Scientist: The surface this antibody Fv covers on its target, a GIY-YIG domain-containing protein, spans a strand, neighbouring helices and a few loops.

The target sequence is MHCSFEIIFMYTLYILRCKDNSLYTGIAKDLEKRLEMHRAGTGSKYVRAKSPFAVVYTETCKDRSSASKRESAVKKLSKIEKETLIK

The starting design is VH: QVQLVQSGAEVKKPGSSVKVSCKASGYKSYLFPISWVRQAPGQGLEYLGIIDLLTGDANYNEKFKGRVTITADKSTSTAYMELSSLRSEDTAVYYCARNTKEGKRTTISLAVWGQGTMVTVSS VL: DVVMTQSPLSLPVTLGQPASISCRSSQSVLHRDGRNLLYWFQQRPGQSPRRLIYEGSNRASGVPDRFSGSGSGTDFTLKISRVEAEDVGVYYCMQSLYFPPTFGQGTKLEIK

Colleague: All structures and effects here are model predictions, untested by experiment. Numbering runs sequentially along each chain, and each mutant is compared with the incumbent, the best design so far.

Scientist: Take heavy-chain leucine 54 to valine and light-chain tyrosine 98 to phenylalanine. Leu54 rests on target Ala73 and Leu77; Tyr98 grazes target Ile7 through Met10. Keep or drop?

Colleague: Drop it; predicted binding suffers. The mutant cannot be placed reliably, so I can only suggest that valine fits that hydrophobic patch less well.

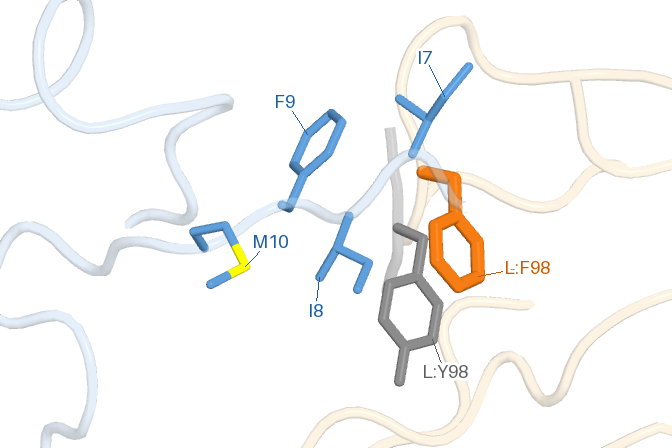
Light-chain tyrosine 98 (old, gray) to phenylalanine (new, orange), with target Ile7 through Met10 (blue). The close-ups each come from a single predicted structure, whose polar contacts are dashed; the text goes by what most predictions agree on, which may be fewer bonds.

Scientist: Try heavy-chain aspartate 52 to serine and aspartate 57 to glycine, with light-chain leucine 97 to valine. The aspartates form salt bridges with target Arg70 and Lys69 respectively; Leu97 brushes target Met10. Is affinity gained or lost?

Colleague: Much is lost, in the prediction. The pose is uncertain, but removing acids that face a basic helix is a plausible cause.

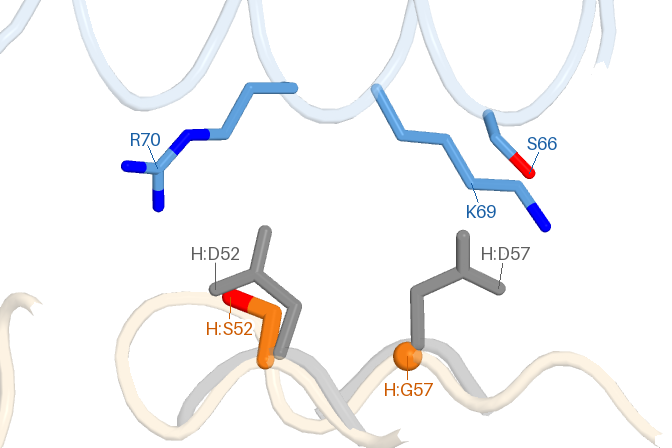
Heavy-chain aspartate 52 to serine and aspartate 57 to glycine, overlaid on the earlier pose beside target Ser66, Lys69 and Arg70.

Scientist: Does heavy-chain threonine 100 to valine with arginine 105 to histidine improve or worsen binding? Thr100 has no lasting contact, and Arg105 hardly reaches target Thr58.

Colleague: It greatly improves predicted binding and becomes the incumbent. His105 lies against target Thr58 and hydrogen-bonds to it, probably securing the loop along the strand. Val100 makes no lasting contact, though it may contribute indirectly.

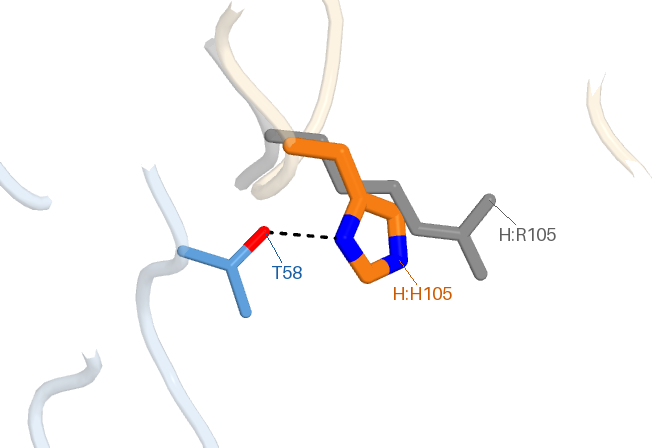
Heavy-chain arginine 105 to histidine, with target Thr58.

Scientist: Consider heavy-chain leucine 54 to glutamate and lysine 101 to isoleucine, plus light-chain tyrosine 98 to tryptophan. On the target, Leu54 covers Ala73 and Leu77, Lys101 meets Tyr57 and Leu85 through Lys87, and Tyr98 touches Ile7. Mutant and incumbent bind about equally: true or false?

Colleague: False; the mutant is predicted to bind far worse, with no dependable pose. Glutamate would bring charge to a hydrophobic patch, and isoleucine cannot reproduce lysine's hydrogen bond to the target's Ile86 backbone.

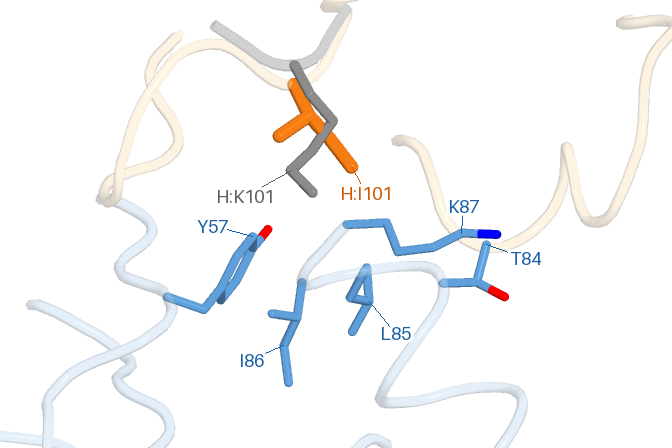
Heavy-chain lysine 101 to isoleucine, overlaid on the earlier pose beside target Tyr57 and Thr84 through Lys87.

Scientist: Would you keep heavy-chain tyrosine 30 to arginine with light-chain leucine 97 to isoleucine? Tyr30 leans on and hydrogen-bonds to target Glu81; Leu97 skims target Met10.

Colleague: Drop it; modelled binding suffers. Arg30 forms a salt bridge with Glu81, and Ile97 still skims Met10. An exposed charge pair may not repay the lost ring packing.

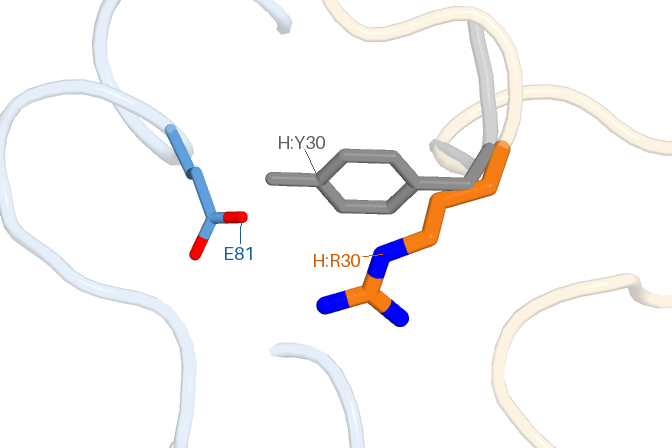
Heavy-chain tyrosine 30 to arginine, with target Glu81.

Scientist: Tell me whether heavy-chain proline 33 to tyrosine with aspartate 57 to tyrosine gains or loses affinity. Pro33 grazes target Arg70; Asp57 hydrogen-bonds to target Ser66 and pairs with Lys69.

Colleague: It gains predicted affinity and is carried forward. Tyr33 packs against and hydrogen-bonds to target Glu59 and Arg70, while heavy-chain Tyr57 covers target Ser66 and Lys69. The added coverage seems to outweigh the lost salt bridge.

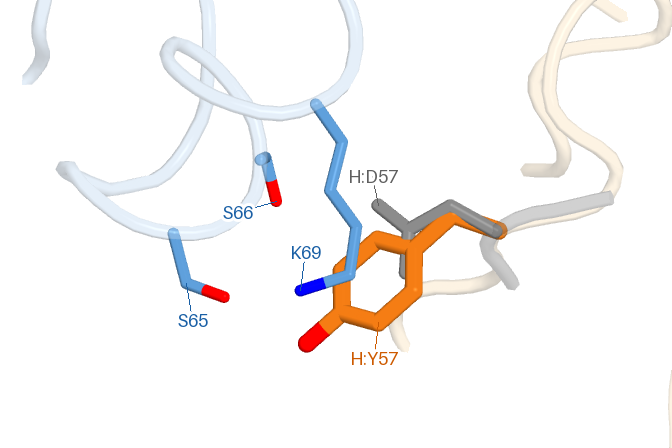
Heavy-chain aspartate 57 to tyrosine, with target Ser65, Ser66 and Lys69.

Scientist: Now heavy-chain aspartate 52 to glutamate and leucine 54 to phenylalanine. Asp52 pairs with target Arg70, and Leu54 sits on target Ala73 and Leu77. Does binding improve or worsen?

Colleague: It worsens sharply in the model. No trustworthy pose emerges, but both replacements are larger and may crowd the helix.

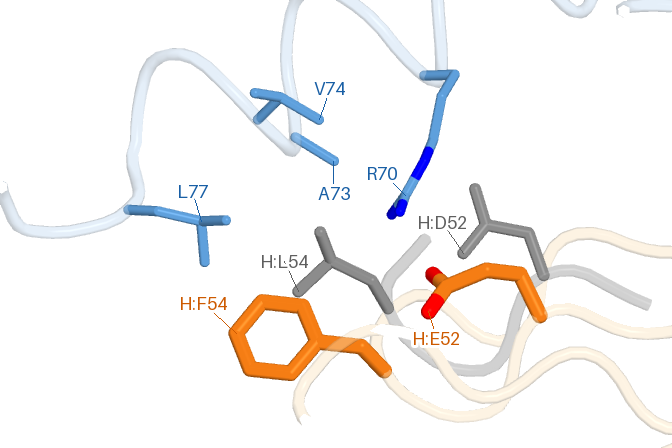
Heavy-chain aspartate 52 to glutamate and leucine 54 to phenylalanine, with target Arg70, Ala73, Val74 and Leu77.

Scientist: Take heavy-chain lysine 28 to leucine, tyrosine 33 to arginine and threonine 106 to valine. On the target, Lys28 touches Glu81 and Thr84, Tyr33 bonds to Glu59 and Arg70, and Thr106 follows the strand, hydrogen-bonding to Tyr57. Binding stays about equal: true or false?

Colleague: False; the mutant is predicted to bind better and becomes the incumbent. Arg33 forms a salt bridge with target Glu59 and bonds to the Thr60 backbone, despite the like charge of target Arg70 nearby. Leu28 keeps lysine's partners, and Val106 retains backbone hydrogen bonds with target Thr58 and Thr60. The new bridge may help, but no mutation is isolated.

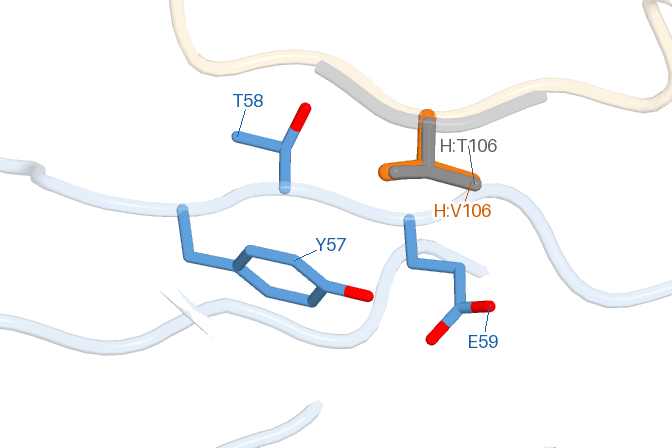
Heavy-chain threonine 106 to valine, with target Tyr57, Thr58 and Glu59.

Scientist: Keep or drop heavy-chain lysine 104 to threonine with light-chain phenylalanine 99 to glutamate? Lys104 touches target Val55 and pairs backbones with Thr58; Phe99 contacts target Met10 and Lys62.

Colleague: Either way; predicted binding hardly shifts, so the incumbent stays. Thr104 touches target Val56, and Glu99 retains only Lys62. The backbone pairing survives, which probably matters more than the side chain.

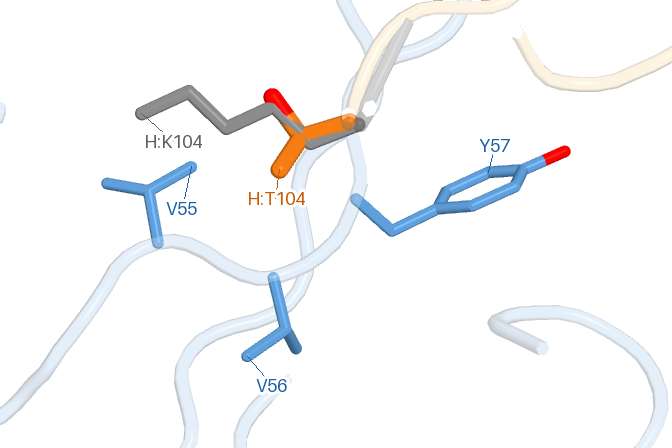
Heavy-chain lysine 104 to threonine, with target Val55, Val56 and Tyr57.

Scientist: Does heavy-chain arginine 33 to leucine with asparagine 59 to arginine improve or worsen binding? Arg33 engages target Glu59, Thr60 and Arg70; Asn59 touches target Lys62.

Colleague: It worsens predicted binding greatly. Leu33 scarcely reaches Glu59, and Arg59 puts positive charge beside Lys62. Lost attraction and added repulsion probably combine.

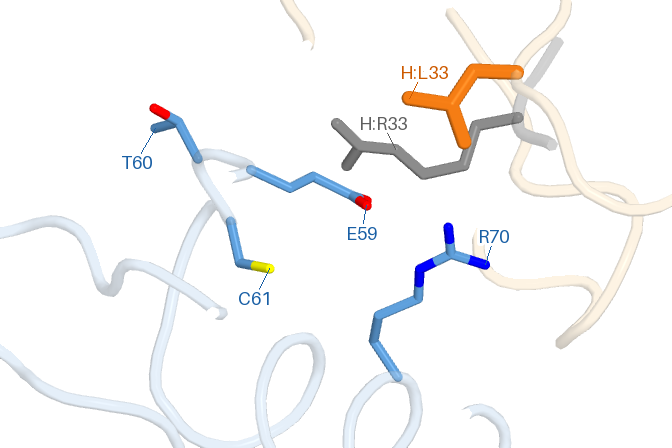
Heavy-chain arginine 33 to leucine, with target Glu59, Thr60, Cys61 and Arg70.

Scientist: Consider heavy-chain leucine 28 to proline and arginine 33 to glutamine. Leu28 rests on target Glu81 and Thr84, while Arg33 bridges to target Glu59. I claim this matches the incumbent. True or false?

Colleague: False; computed binding is worse. Gln33 offers Glu59 a neutral hydrogen bond, Pro28 keeps only Thr84, and neighbouring heavy-chain residues lose packing on that helix. Either mutation could be responsible.

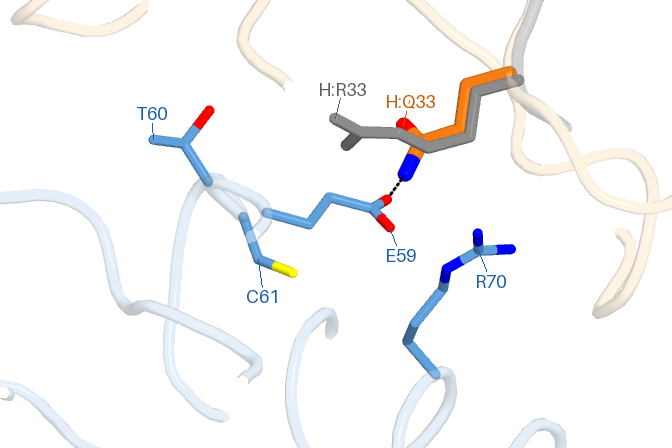
Heavy-chain arginine 33 to glutamine, with target Glu59, Thr60, Cys61 and Arg70.

Scientist: Try heavy-chain asparagine 99 to aspartate and lysine 104 to valine. Asn99 has no stable contact; Lys104 meets target Val55 and the Thr58 backbone. Is it true that binding stays about equal?

Colleague: True, as modelled, and the incumbent remains. Asp99 stays unengaged, while Val104 touches target Val55 and Val56. The preserved backbone bond to Thr58 likely explains the tolerance.

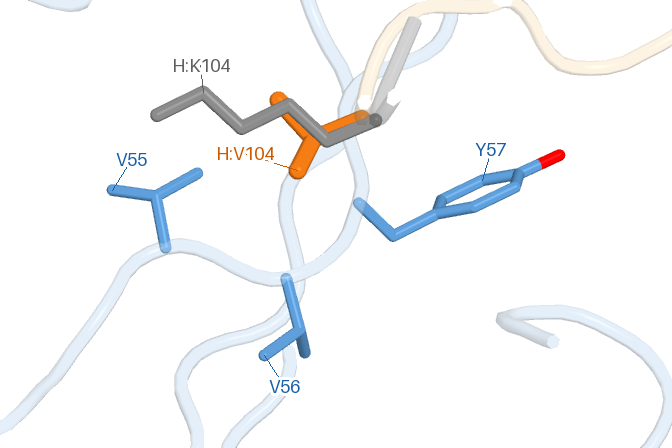
Heavy-chain lysine 104 to valine, with target Val55, Val56 and Tyr57.

Scientist: Would you keep heavy-chain tyrosine 27 to aspartate with leucine 54 to isoleucine? Tyr27 lies against target Thr84, and Leu54 against target Ala73 and Leu77.

Colleague: Drop it; predicted binding suffers badly. Neither replacement holds a steady contact, and heavy-chain Leu28, Tyr30 and Leu31 lose interactions with target Glu81. Isoleucine's lost contact suggests that shape matters at 54, beyond hydrophobicity.

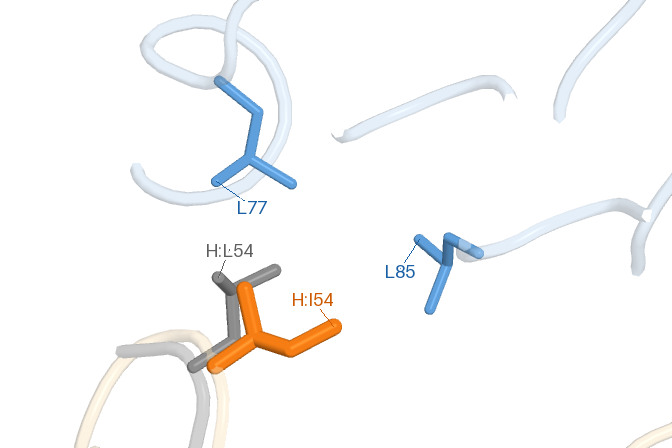
Heavy-chain leucine 54 to isoleucine, with the old binder overlaid on the new pose beside target Leu77 and Leu85.

Scientist: Take heavy-chain tyrosine 27 to asparagine and tyrosine 30 to arginine, plus light-chain tyrosine 98 to serine. These tyrosines touch target Thr84, Glu81 and, faintly, Met10, respectively. Is affinity gained or lost?

Colleague: It is expected to fall. Asn27 disengages, Arg30 pairs with Glu81, and Ser98 only brushes the target. Losing aromatic packing along the helix is a likely cause.

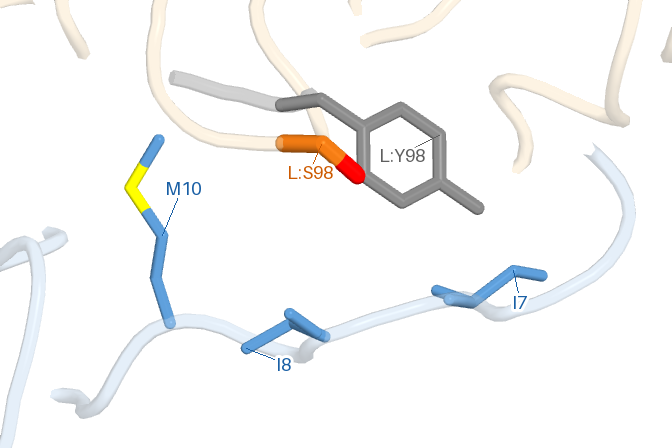
Light-chain tyrosine 98 to serine, with target Ile7, Ile8 and Met10.

Scientist: Does light-chain arginine 32 to methionine with leucine 97 to lysine improve or worsen binding? Arg32 forms a salt bridge with target Asp30; Leu97 grazes target Met10.

Colleague: Neither; it looks neutral in the prediction, so the incumbent stands. Met32 still rests on Asp30, and Lys97 grazes Met10. That salt bridge appears dispensable.

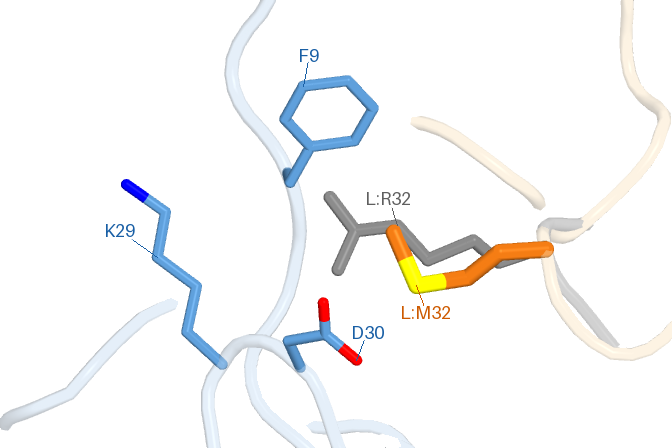
Light-chain arginine 32 to methionine, with target Phe9, Lys29 and Asp30.

Scientist: Now heavy-chain lysine 104 to leucine and light-chain arginine 32 to asparagine. Lys104 meets target Val55 and Thr58; Arg32 pairs with target Asp30. Mutant and incumbent bind about equally: true or false?

Colleague: True, by prediction, and neither mutation is carried forward. Leu104 touches target Val56 and keeps the backbone bond, while Asn32 only skims target Asp30 and Glu32. Neither positive charge seems necessary.

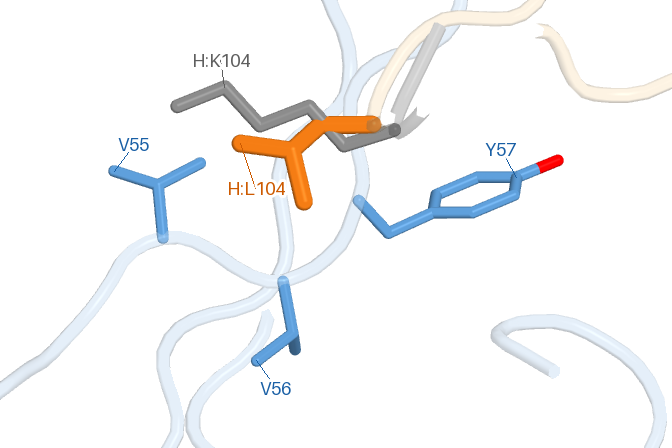
Heavy-chain lysine 104 to leucine, with target Val55, Val56 and Tyr57.

Scientist: Consider heavy-chain arginine 33 to tyrosine, tyrosine 57 to threonine and valine 106 to proline. Arg33 bridges to target Glu59, Tyr57 contacts target Ser65, Ser66 and Lys69, and Val106 pairs backbones with target Thr58 and Thr60. Keep or drop?

Colleague: Drop it; modelled binding suffers greatly, and the pose shifts. Tyr33 hydrogen-bonds to Glu59 without a salt bridge, and Thr57 hardly reaches Lys69. Pro106 still touches the strand but loses the backbone pairing, plausibly because proline lacks an amide hydrogen. All three may contribute.

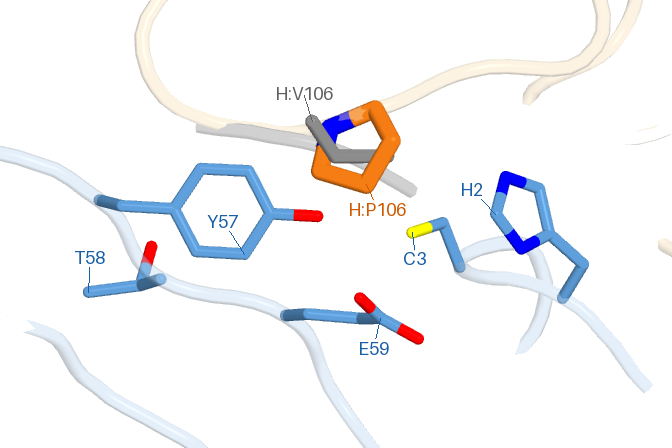
Heavy-chain valine 106 to proline, with target Tyr57, Thr58 and Glu59.

Scientist: Which design comes out best overall?

Colleague: The one whose heavy chain carries Leu28, Arg33, Tyr57, Val100, His105 and Val106, with the light chain unchanged. It is predicted to bind far better than the start, with a confidently modelled interface.

Its sequence is VH: QVQLVQSGAEVKKPGSSVKVSCKASGYLSYLFRISWVRQAPGQGLEYLGIIDLLTGYANYNEKFKGRVTITADKSTSTAYMELSSLRSEDTAVYYCARNVKEGKHVTISLAVWGQGTMVTVSS VL: DVVMTQSPLSLPVTLGQPASISCRSSQSVLHRDGRNLLYWFQQRPGQSPRRLIYEGSNRASGVPDRFSGSGSGTDFTLKISRVEAEDVGVYYCMQSLYFPPTFGQGTKLEIK

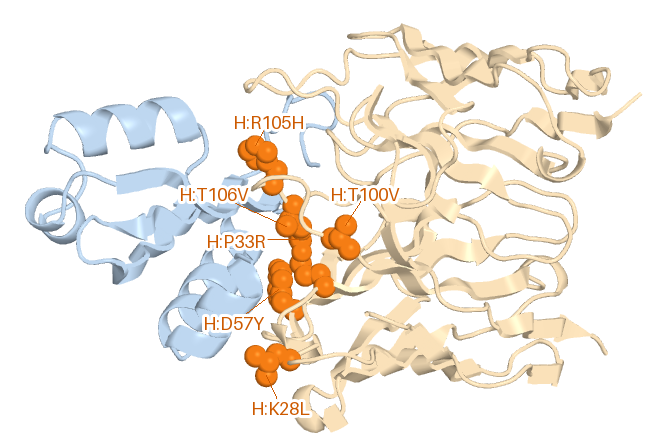
The final complex, with the target pale blue, the binder pale orange and side chains differing from the start as orange spheres.

Scientist: So what does this target want from a binder?

Colleague: The predictions favor a heavy-chain loop paired with the target strand through the backbones of 104 and 106, with histidine at 105 against target Thr58. They also favor heavy-chain Arg33 facing target Glu59, Asp52 facing target Arg70, and Lys101 reaching the target's Ile86 backbone. Along the helices they prefer heavy-chain tyrosines at 27, 30 and 57, and leucine at 54 on target Ala73 and Leu77. Because the mutations come in groups, these individual preferences are inferences.

Heavy-chain 104 and light-chain 32 tolerate varied side chains. The predictions argue against proline in the paired strand, positive charge at heavy-chain 59 beside target Lys62, trading heavy-chain Tyr30 for a salt bridge, and reshaping heavy-chain Leu54, even conservatively.